A tryptophan, with its broad ring and hydrogen-bonding nitrogen, stands out at our site on an archaeal histidinol-phosphatase, among other aromatics, lysines and arginines. The binder is a 67-residue helical minibinder.

Target: MRVDMHIHSIYSPDGKVLVKDILKIAKKLGLGAVAITDHNEIKGALEARKLGVLPVIRGIEISSKEGHILAYGVDCKIPRDLSILETIEKIHDCGGIAVAAHPYRYWSGIGEKNTKNYKFDAIEIFNGRCKEKSNHRAKNLCKQLKKPYTAGSDAHFADEIGKAGIIVDGENEDDIIDAVLKYKVEIFGRSRNASETMRYVKKAVSEWIDRGFKRI

Starting binder: SEEETRAEMEAMSREELLAYIERRVAEVEELAPRGDGDDDADDRLDQLELLVDMGMVVYTEVFIEGR

In silico complex, binder last:
């Protein structure tokens, strides 16, 4: 089944899609599951799971001091703005896995050095909002480190949902996470095109200004 | 190089850097219709996005976070 591992809902400051609409779109596209990974917030994932439309992986995209870290299989709130080590420890304390998010994205990426230096459970090697060169570099880094990997659309708009993800055998959250950790996944997706780039760049700048020039 | 470009941005005033970022966004808007079938346009779109991202990072680090 196809699983989009990286989706933002209206619970993210920059997310535009209601949780119920994410699930409706995912089902229409024939996805077998989704992960809801809102910025520093578990509520979107818990709402999605309660709706029961299709299997939902509980996730958070956490803003650490040095970039974004994805948590999967968590049911608790994890504080933002901690060190990478502290963030990973808290994810593990919740029973989840810690994933290095889009390591070659200049804005908010965890970075090559940190991906090498800290014990992430997996690396996001394909992000639907990243350019092909950035995704290629992440894939090569992951091969070098011999780590498990994930992929997702990083959708913030309805038309981005399902653009990227993993292909996995399984039926629920535990099956999917276990398959990732055991290297039993394939990647699907396409990198961002020119019109998507224009929309992304314009919106990123306007929202950054509206946030008072701060990081998410 | 990225290091040289970043150093140039760090030498700009707050107002100059914001104007620089906004100018790069306008160039993205102008160029995007030609992308996806023109390798030169696609390469330039990649460069423009990097400049926007670097500009925002430098602006936040220097003028907001005080680095």
């Amino acid at each position: 089944m196809r699983v989009d591992m990286h989706i933002h809902s209206i619970y993210s400051p920059d997310g535009k899609v209601l949780v119920k609409d994410i699930l409706k779109i995912a089902k229409k596209l024939g996805l077998g599951a989704v992960a809801i990974t809102d910025h520093n917030e578990i509520k979107g994932a818990l709402e999605a799971r309660k709706l029961g439309v299709l299997p939902v992986i509980r996730g958070i995209e956490i803003s650490s001091k040095e970039g974004h870290i994805l948590a999967y299989g968590v049911d608790c709130k994890i504080p933002r703005d901690l060190s990478i080590l502290e963030t990973i420890e808290k994810i593990h304390d919740c029973g989840g896995i810690a994933v290095a998010a889009h390591p070659y994205r200049y804005w908010s990426g965890i970075g090559e050095k940190n991906t090498k230096n800290y014990k992430f459970d997996a690396i996001e090697i394909f992000n639907g909002r990243c350019k092909e060169k950035s995704n290629h570099r992440a894939k090569n880094l992951c091969k070098q480190l011999k780590k498990p990997y994930t992929a997702g659309s990083d959708a913030h708009f309805a038309d981005e949902i399902g653009k990227a993800g993993i292909i996995v055998d399984g039926e629920n959250e535990d099956d999917i996470i276990d398959a990732v950790l055991k290297y039993k996944v394939e990647i699907f997706g396409r990198s961002r095109n020119a019109s998507e780039t224009m929309r992304y760049v314009k919106k990123a700048v306007s929202e950054w200004i509206d946030r008072g020039f701060k990081r998410i | 190089s990225e290091e040289e470009t970043r150093a140039e941005m760090e030498a700009m005033s707050r107002e100059e850097l914001l104007a620089y970022i906004e100018r790069r966004v306008a160039e993205v808007e102008e160029l995007a219709p030609r992308g996806d079938g023109d390798d030169d346009a696609d390469d330039r779109l990649d460069q423009l996005e990097l400049l926007v991202d670097m500009g925002m990072v430098v602006y936040t680090e220097v003028f907001i976070e005080g680095r």

All structures and binding effects here are computed and would need experimental confirmation. Each mutant is built on the current lead and replaces it only by ranking higher.

## Mutant 1

How do Arg6Ile and Leu51Glu together affect binding?

Result: Predicted binding improves, and both swaps carry forward.

In the binder's first helix, Arg6 hydrogen-bonds to target Tyr106, which Ile6 only grazes. Position 51, in the third helix, has no steady contact either way. Binder Glu49 gains a salt bridge to target Lys131. Extra negative charge may suit this basic site, but we cannot credit either swap alone.

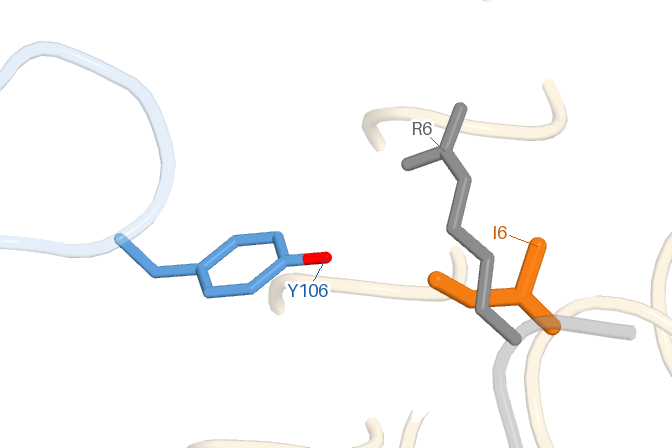
Arg6Ile beside target Tyr106, with the old side chain gray, the new one orange and target residues blue. Here and below, any dashes link polar atoms that lie close in one sampled model; a bond that most other predictions lack is treated as absent in the text.

## Mutant 2

Where does Asp43Tyr land relative to the current lead?

Result: Below it, in the prediction.

Asp43, early in the third helix, brushes target Lys133, while tyrosine finds no steady partner. So faint a contact does little to explain the decline.

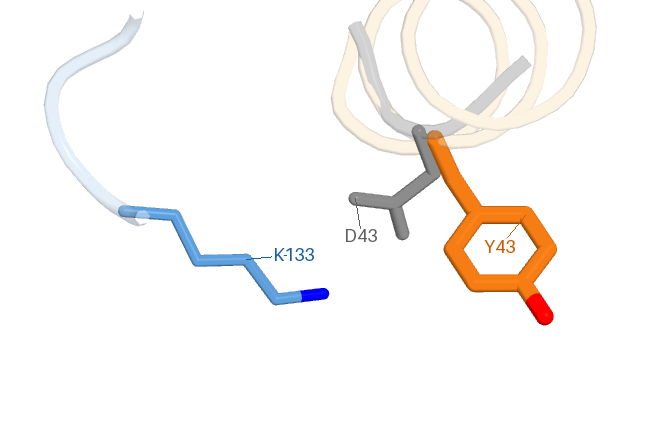
Asp43Tyr near target Lys133.

## Mutant 3

Does Thr60Ile hurt binding?

Result: Yes, predicted binding weakens.

Thr60, late in the third helix, hydrogen-bonds to target Trp208 and the backbone of Phe213. Isoleucine lies against target Trp107, Trp208 and Arg215 but has no hydroxyl. Its packing apparently cannot replace those bonds.

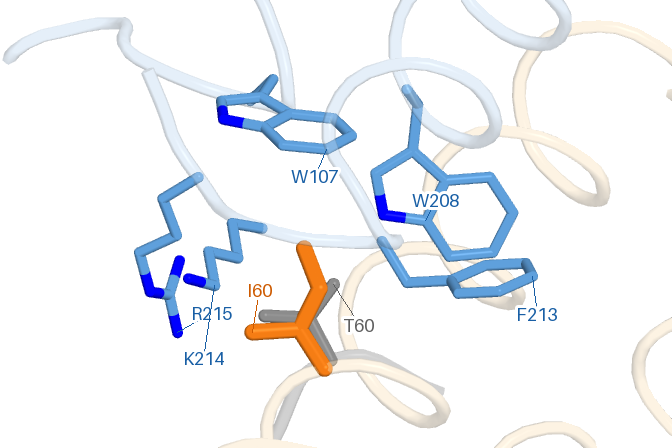
Thr60Ile among target Trp107, Trp208, Phe213, Lys214 and Arg215.

## Mutant 4

Is Asp46Glu worth keeping?

Result: No, computed binding declines.

From the third helix, Asp46 forms salt bridges with target Lys131 and Lys133. Glutamate keeps only the second, and binder Glu49 also loses Lys131. The charge is unchanged, so the extra length probably misplaces it.

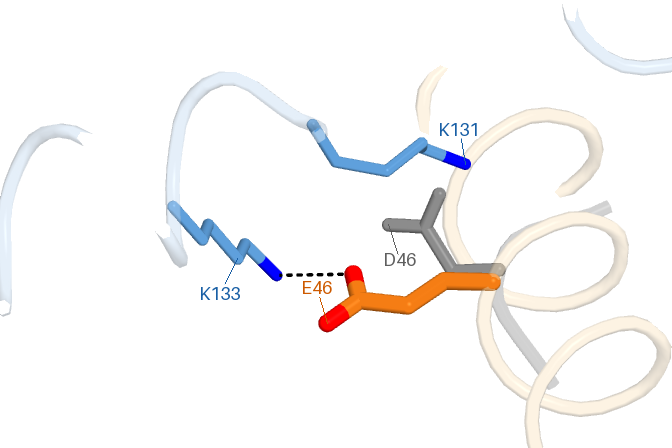
Asp46Glu with target Lys131 and Lys133.

## Mutant 5

What do Glu22Lys and Met56Phe do to binding?

Result: Predicted binding is about the same, so neither is kept.

Position 22, in the second helix, scarcely reaches target Ile209 with either charge. In the third helix, Phe56 retains methionine's contacts with target Trp107, Val205 and Trp208 and adds Ala204, while some contacts elsewhere lapse. This hydrophobic patch seems to accommodate a ring.

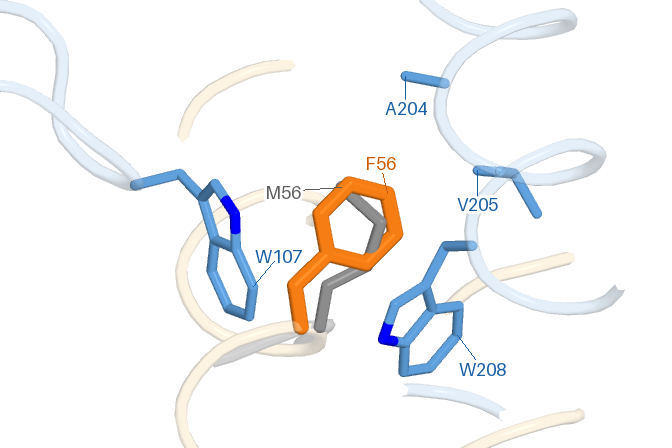
Met56Phe against target Trp107, Ala204, Val205 and Trp208.

## Mutant 6

Where do Leu45Gln and Val57Phe place the binder?

Result: Far below the current lead, by prediction.

Both sit in the third helix. Leu45 just brushes target Lys131 and Ala194, whereas glutamine hydrogen-bonds to Lys131 and the Ala194 backbone. Val57 rests on target Tyr106 and Trp107, but phenylalanine keeps only Trp107. Binder Glu49 and Glu65 each lose a salt bridge. New hydrogen bonds guarantee nothing, though either swap could be responsible.

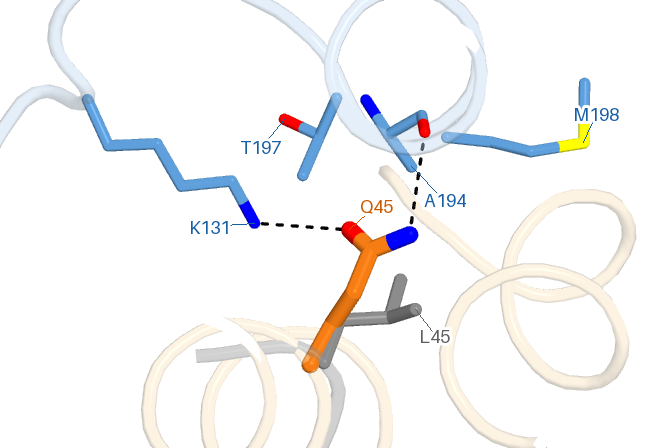
Leu45Gln near target Lys131, Ala194, Thr197 and Met198.

## Mutant 7

Do Glu49Leu and Glu65Arg hurt binding?

Result: Yes, the predicted loss is large.

Midway along the third helix, Glu49 pairs with target Lys131 and Arg192 and lies against Tyr200 and Val201. Leucine retains only Tyr200. Near the helix's end, Arg65 replaces a salt bridge to target Arg215 with a meeting of like charges. Both losses plausibly contribute.

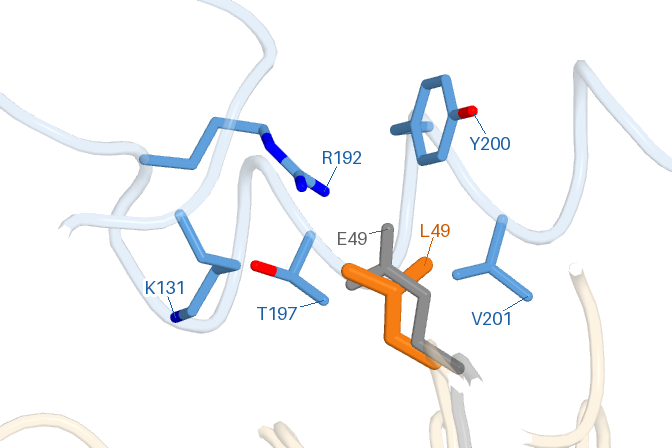
Glu49Leu among target Lys131, Arg192, Thr197, Tyr200 and Val201.

## Mutant 8

Are Glu49Lys and Val57Asp worth adopting?

Result: No, modelled binding falls sharply.

Lys49 still packs against the target, but loses both salt bridges and puts positive charge beside Arg192. Asp57 gains a hydrogen bond to target Tyr106 and a salt bridge to Arg215. Both mutants lacking Glu49 fare badly, suggesting that its acid matters, though each carries another swap.

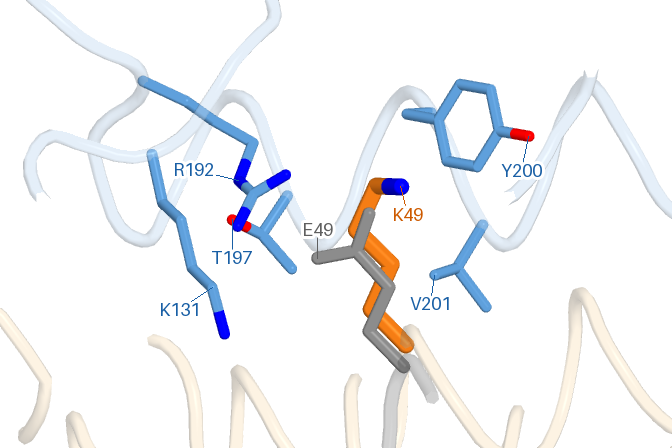
Glu49Lys among target Lys131, Arg192, Thr197, Tyr200 and Val201.

## Mutant 9

How would you describe the effect of Ile64Glu?

Result: Binding is predicted to weaken.

Near the binder's C-terminus, both side chains touch target Phe213. A carboxylate is probably a poorer neighbour for that ring than hydrophobic isoleucine. Binder Glu49 also loses target Lys131.

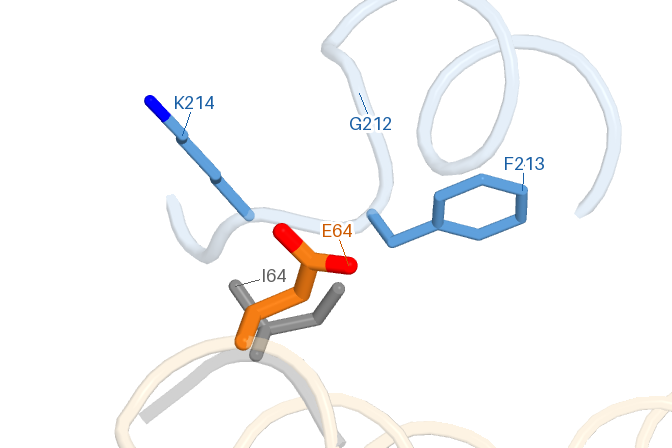
Ile64Glu beside target Gly212, Phe213 and Lys214.

## Mutant 10

Where does Met54Phe rank against the current lead?

Result: The prediction puts it lower.

Met54, in the third helix, leans on target Tyr106, and phenylalanine reaches Trp107 too. However, binder Asp53 loses Tyr106, and other contacts rearrange. The rigid ring may fit less comfortably than flexible methionine.

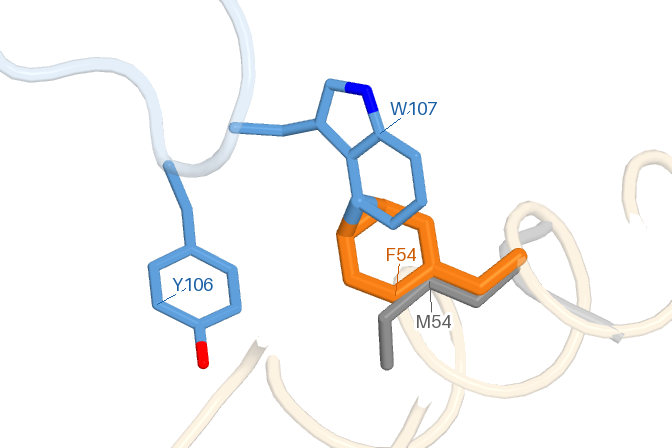
Met54Phe with target Tyr106 and Trp107, the old binder overlaid on the new pose.

## Mutant 11

Does Thr60Asp harm binding?

Result: Yes, computed binding drops.

Aspartate gives up threonine's hydrogen bonds to target Trp208 and Phe213, instead touching Lys214 and bonding to the Arg215 backbone as the binder shifts. Neither a hydrophobic nor an acidic replacement matches threonine, which points to its hydroxyl.

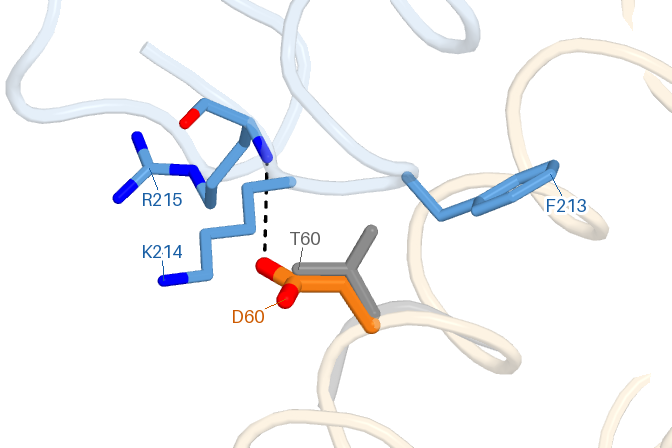
Thr60Asp near target Phe213, Lys214 and Arg215, the old binder overlaid on the new pose.

## Mutant 12

Do Glu2Leu and Val52Ala earn a place?

Result: Not especially; predicted binding barely changes, and the current lead stays.

At the binder's N-terminus, Glu2 skims target Tyr106, while leucine settles on Trp107. In the third helix, shortening Val52 nearly removes its contact with target Val201. These effects might cancel, or both might be minor.

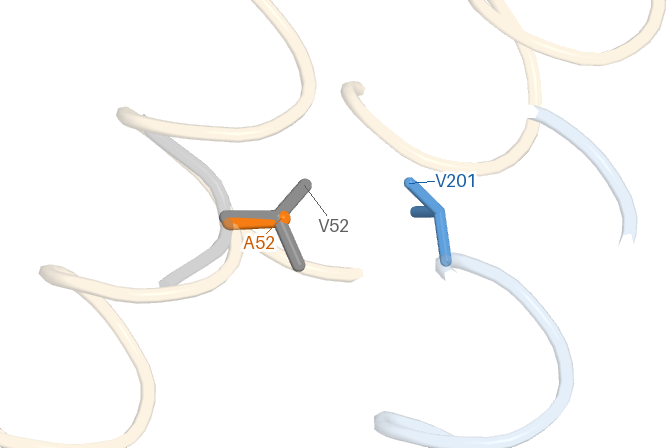
Val52Ala facing target Val201, the old binder overlaid on the new pose.

## Mutant 13

What does Asp43Ser do to binding?

Result: Essentially nothing, in the prediction, so it is not kept.

Serine loses the faint touch on target Lys133, just as tyrosine does. That contact therefore looks dispensable, and tyrosine's penalty may come from its bulk.

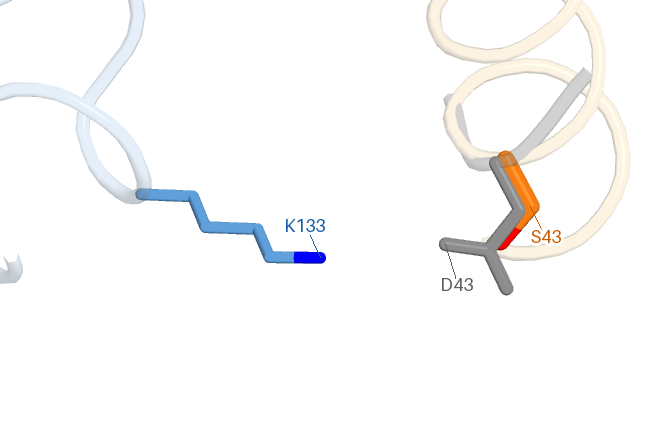
Asp43Ser near target Lys133.

## Mutant 14

Where does Leu50Asp land relative to the current lead?

Result: Above it in predicted binding, and the swap carries forward.

Leu50, in the third helix, rests on target Tyr106. Aspartate instead forms a salt bridge with Arg105 and touches Trp107. The binder shifts, its Glu2 gaining a hydrogen bond to target His68 while its Glu49 loses Lys131. Engaging the arginine plausibly drives the gain, although the whole repositioning may contribute.

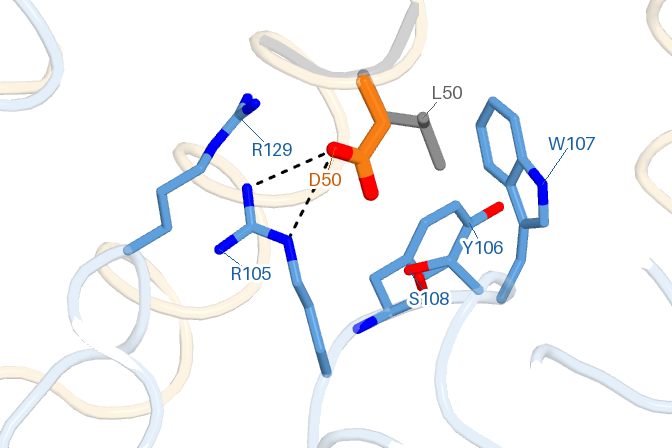
Leu50Asp among target Arg105, Tyr106, Trp107, Ser108 and Arg129, the old binder overlaid on the new pose.

## Mutant 15

Do Val57Asn and Tyr59Ser hurt binding?

Result: Yes, the prediction is far worse.

In the current lead's third helix, Val57 now meets target Pro13 and Asp14, while Tyr59 lies against Trp208 and Phe213. The mutant has no reliable pose, so we cannot read its contacts. Losing this packing is a likely cause, but the swaps cannot be separated.

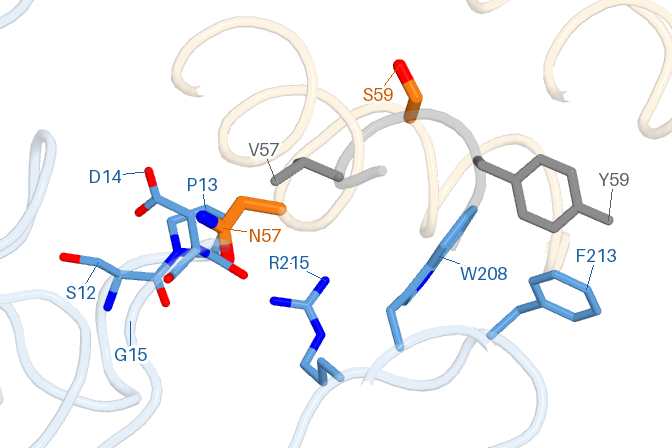
Val57Asn and Tyr59Ser near target Pro13, Asp14, Trp208 and Phe213, the mutant overlaid on the earlier design's pose.

## Mutant 16

Are Glu2Arg and Glu51Leu worth keeping?

Result: No, predicted binding declines steeply.

Glu2 hydrogen-bonds to target His68 and touches Trp107; arginine trades both for Tyr106. Glu51 now also touches Trp107, whereas the restored leucine has no steady contact. Removing two acids and adding a base may unsettle the shifted pose, though neither swap is isolated.

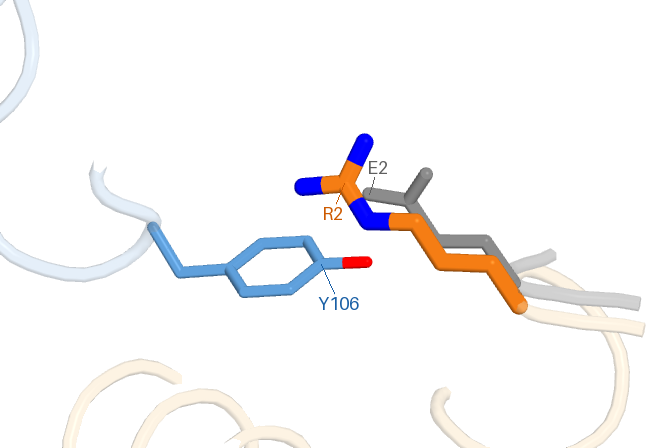
Glu2Arg beside target Tyr106, the old binder overlaid on the new pose.

## What the target wants

The best design is mutant 14, carrying Arg6Ile, Leu50Asp and Leu51Glu. It ranks far above the start in predicted binding, with a confidently modelled interface.

Final binder: SEEETIAEMEAMSREELLAYIERRVAEVEELAPRGDGDDDADDRLDQLEDEVDMGMVVYTEVFIEGR

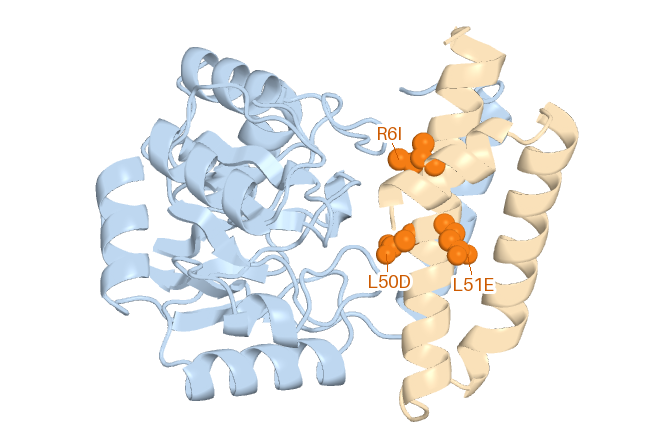
The final complex, with the target pale blue, the binder pale orange and side chains that differ from the start as orange spheres.

The predictions favor an acidic third helix facing the target's basic residues. Binder Asp46 meets Arg105 and Lys131, Glu49 meets Arg105, Arg129 and Arg192, Asp50 meets Arg105, and Glu61 and Glu65 meet Arg215. Single swaps support aspartate at 46 and 50; the evidence for 49 and 65 comes from pairs.

Around target Trp208 and Phe213, they favor threonine's hydrogen bonds at binder position 60 and hydrophobic packing at 64. Met56 and Tyr59 also cover this patch, and the second helix lines target Met198, Val201 and Val205.

They disfavor bulky rings at binder positions 43 and 54, a longer acid at 46, and an acid at 60 or 64. Less certainly, avoid replacing Val57 or putting positive charge at 2, 49 or 65.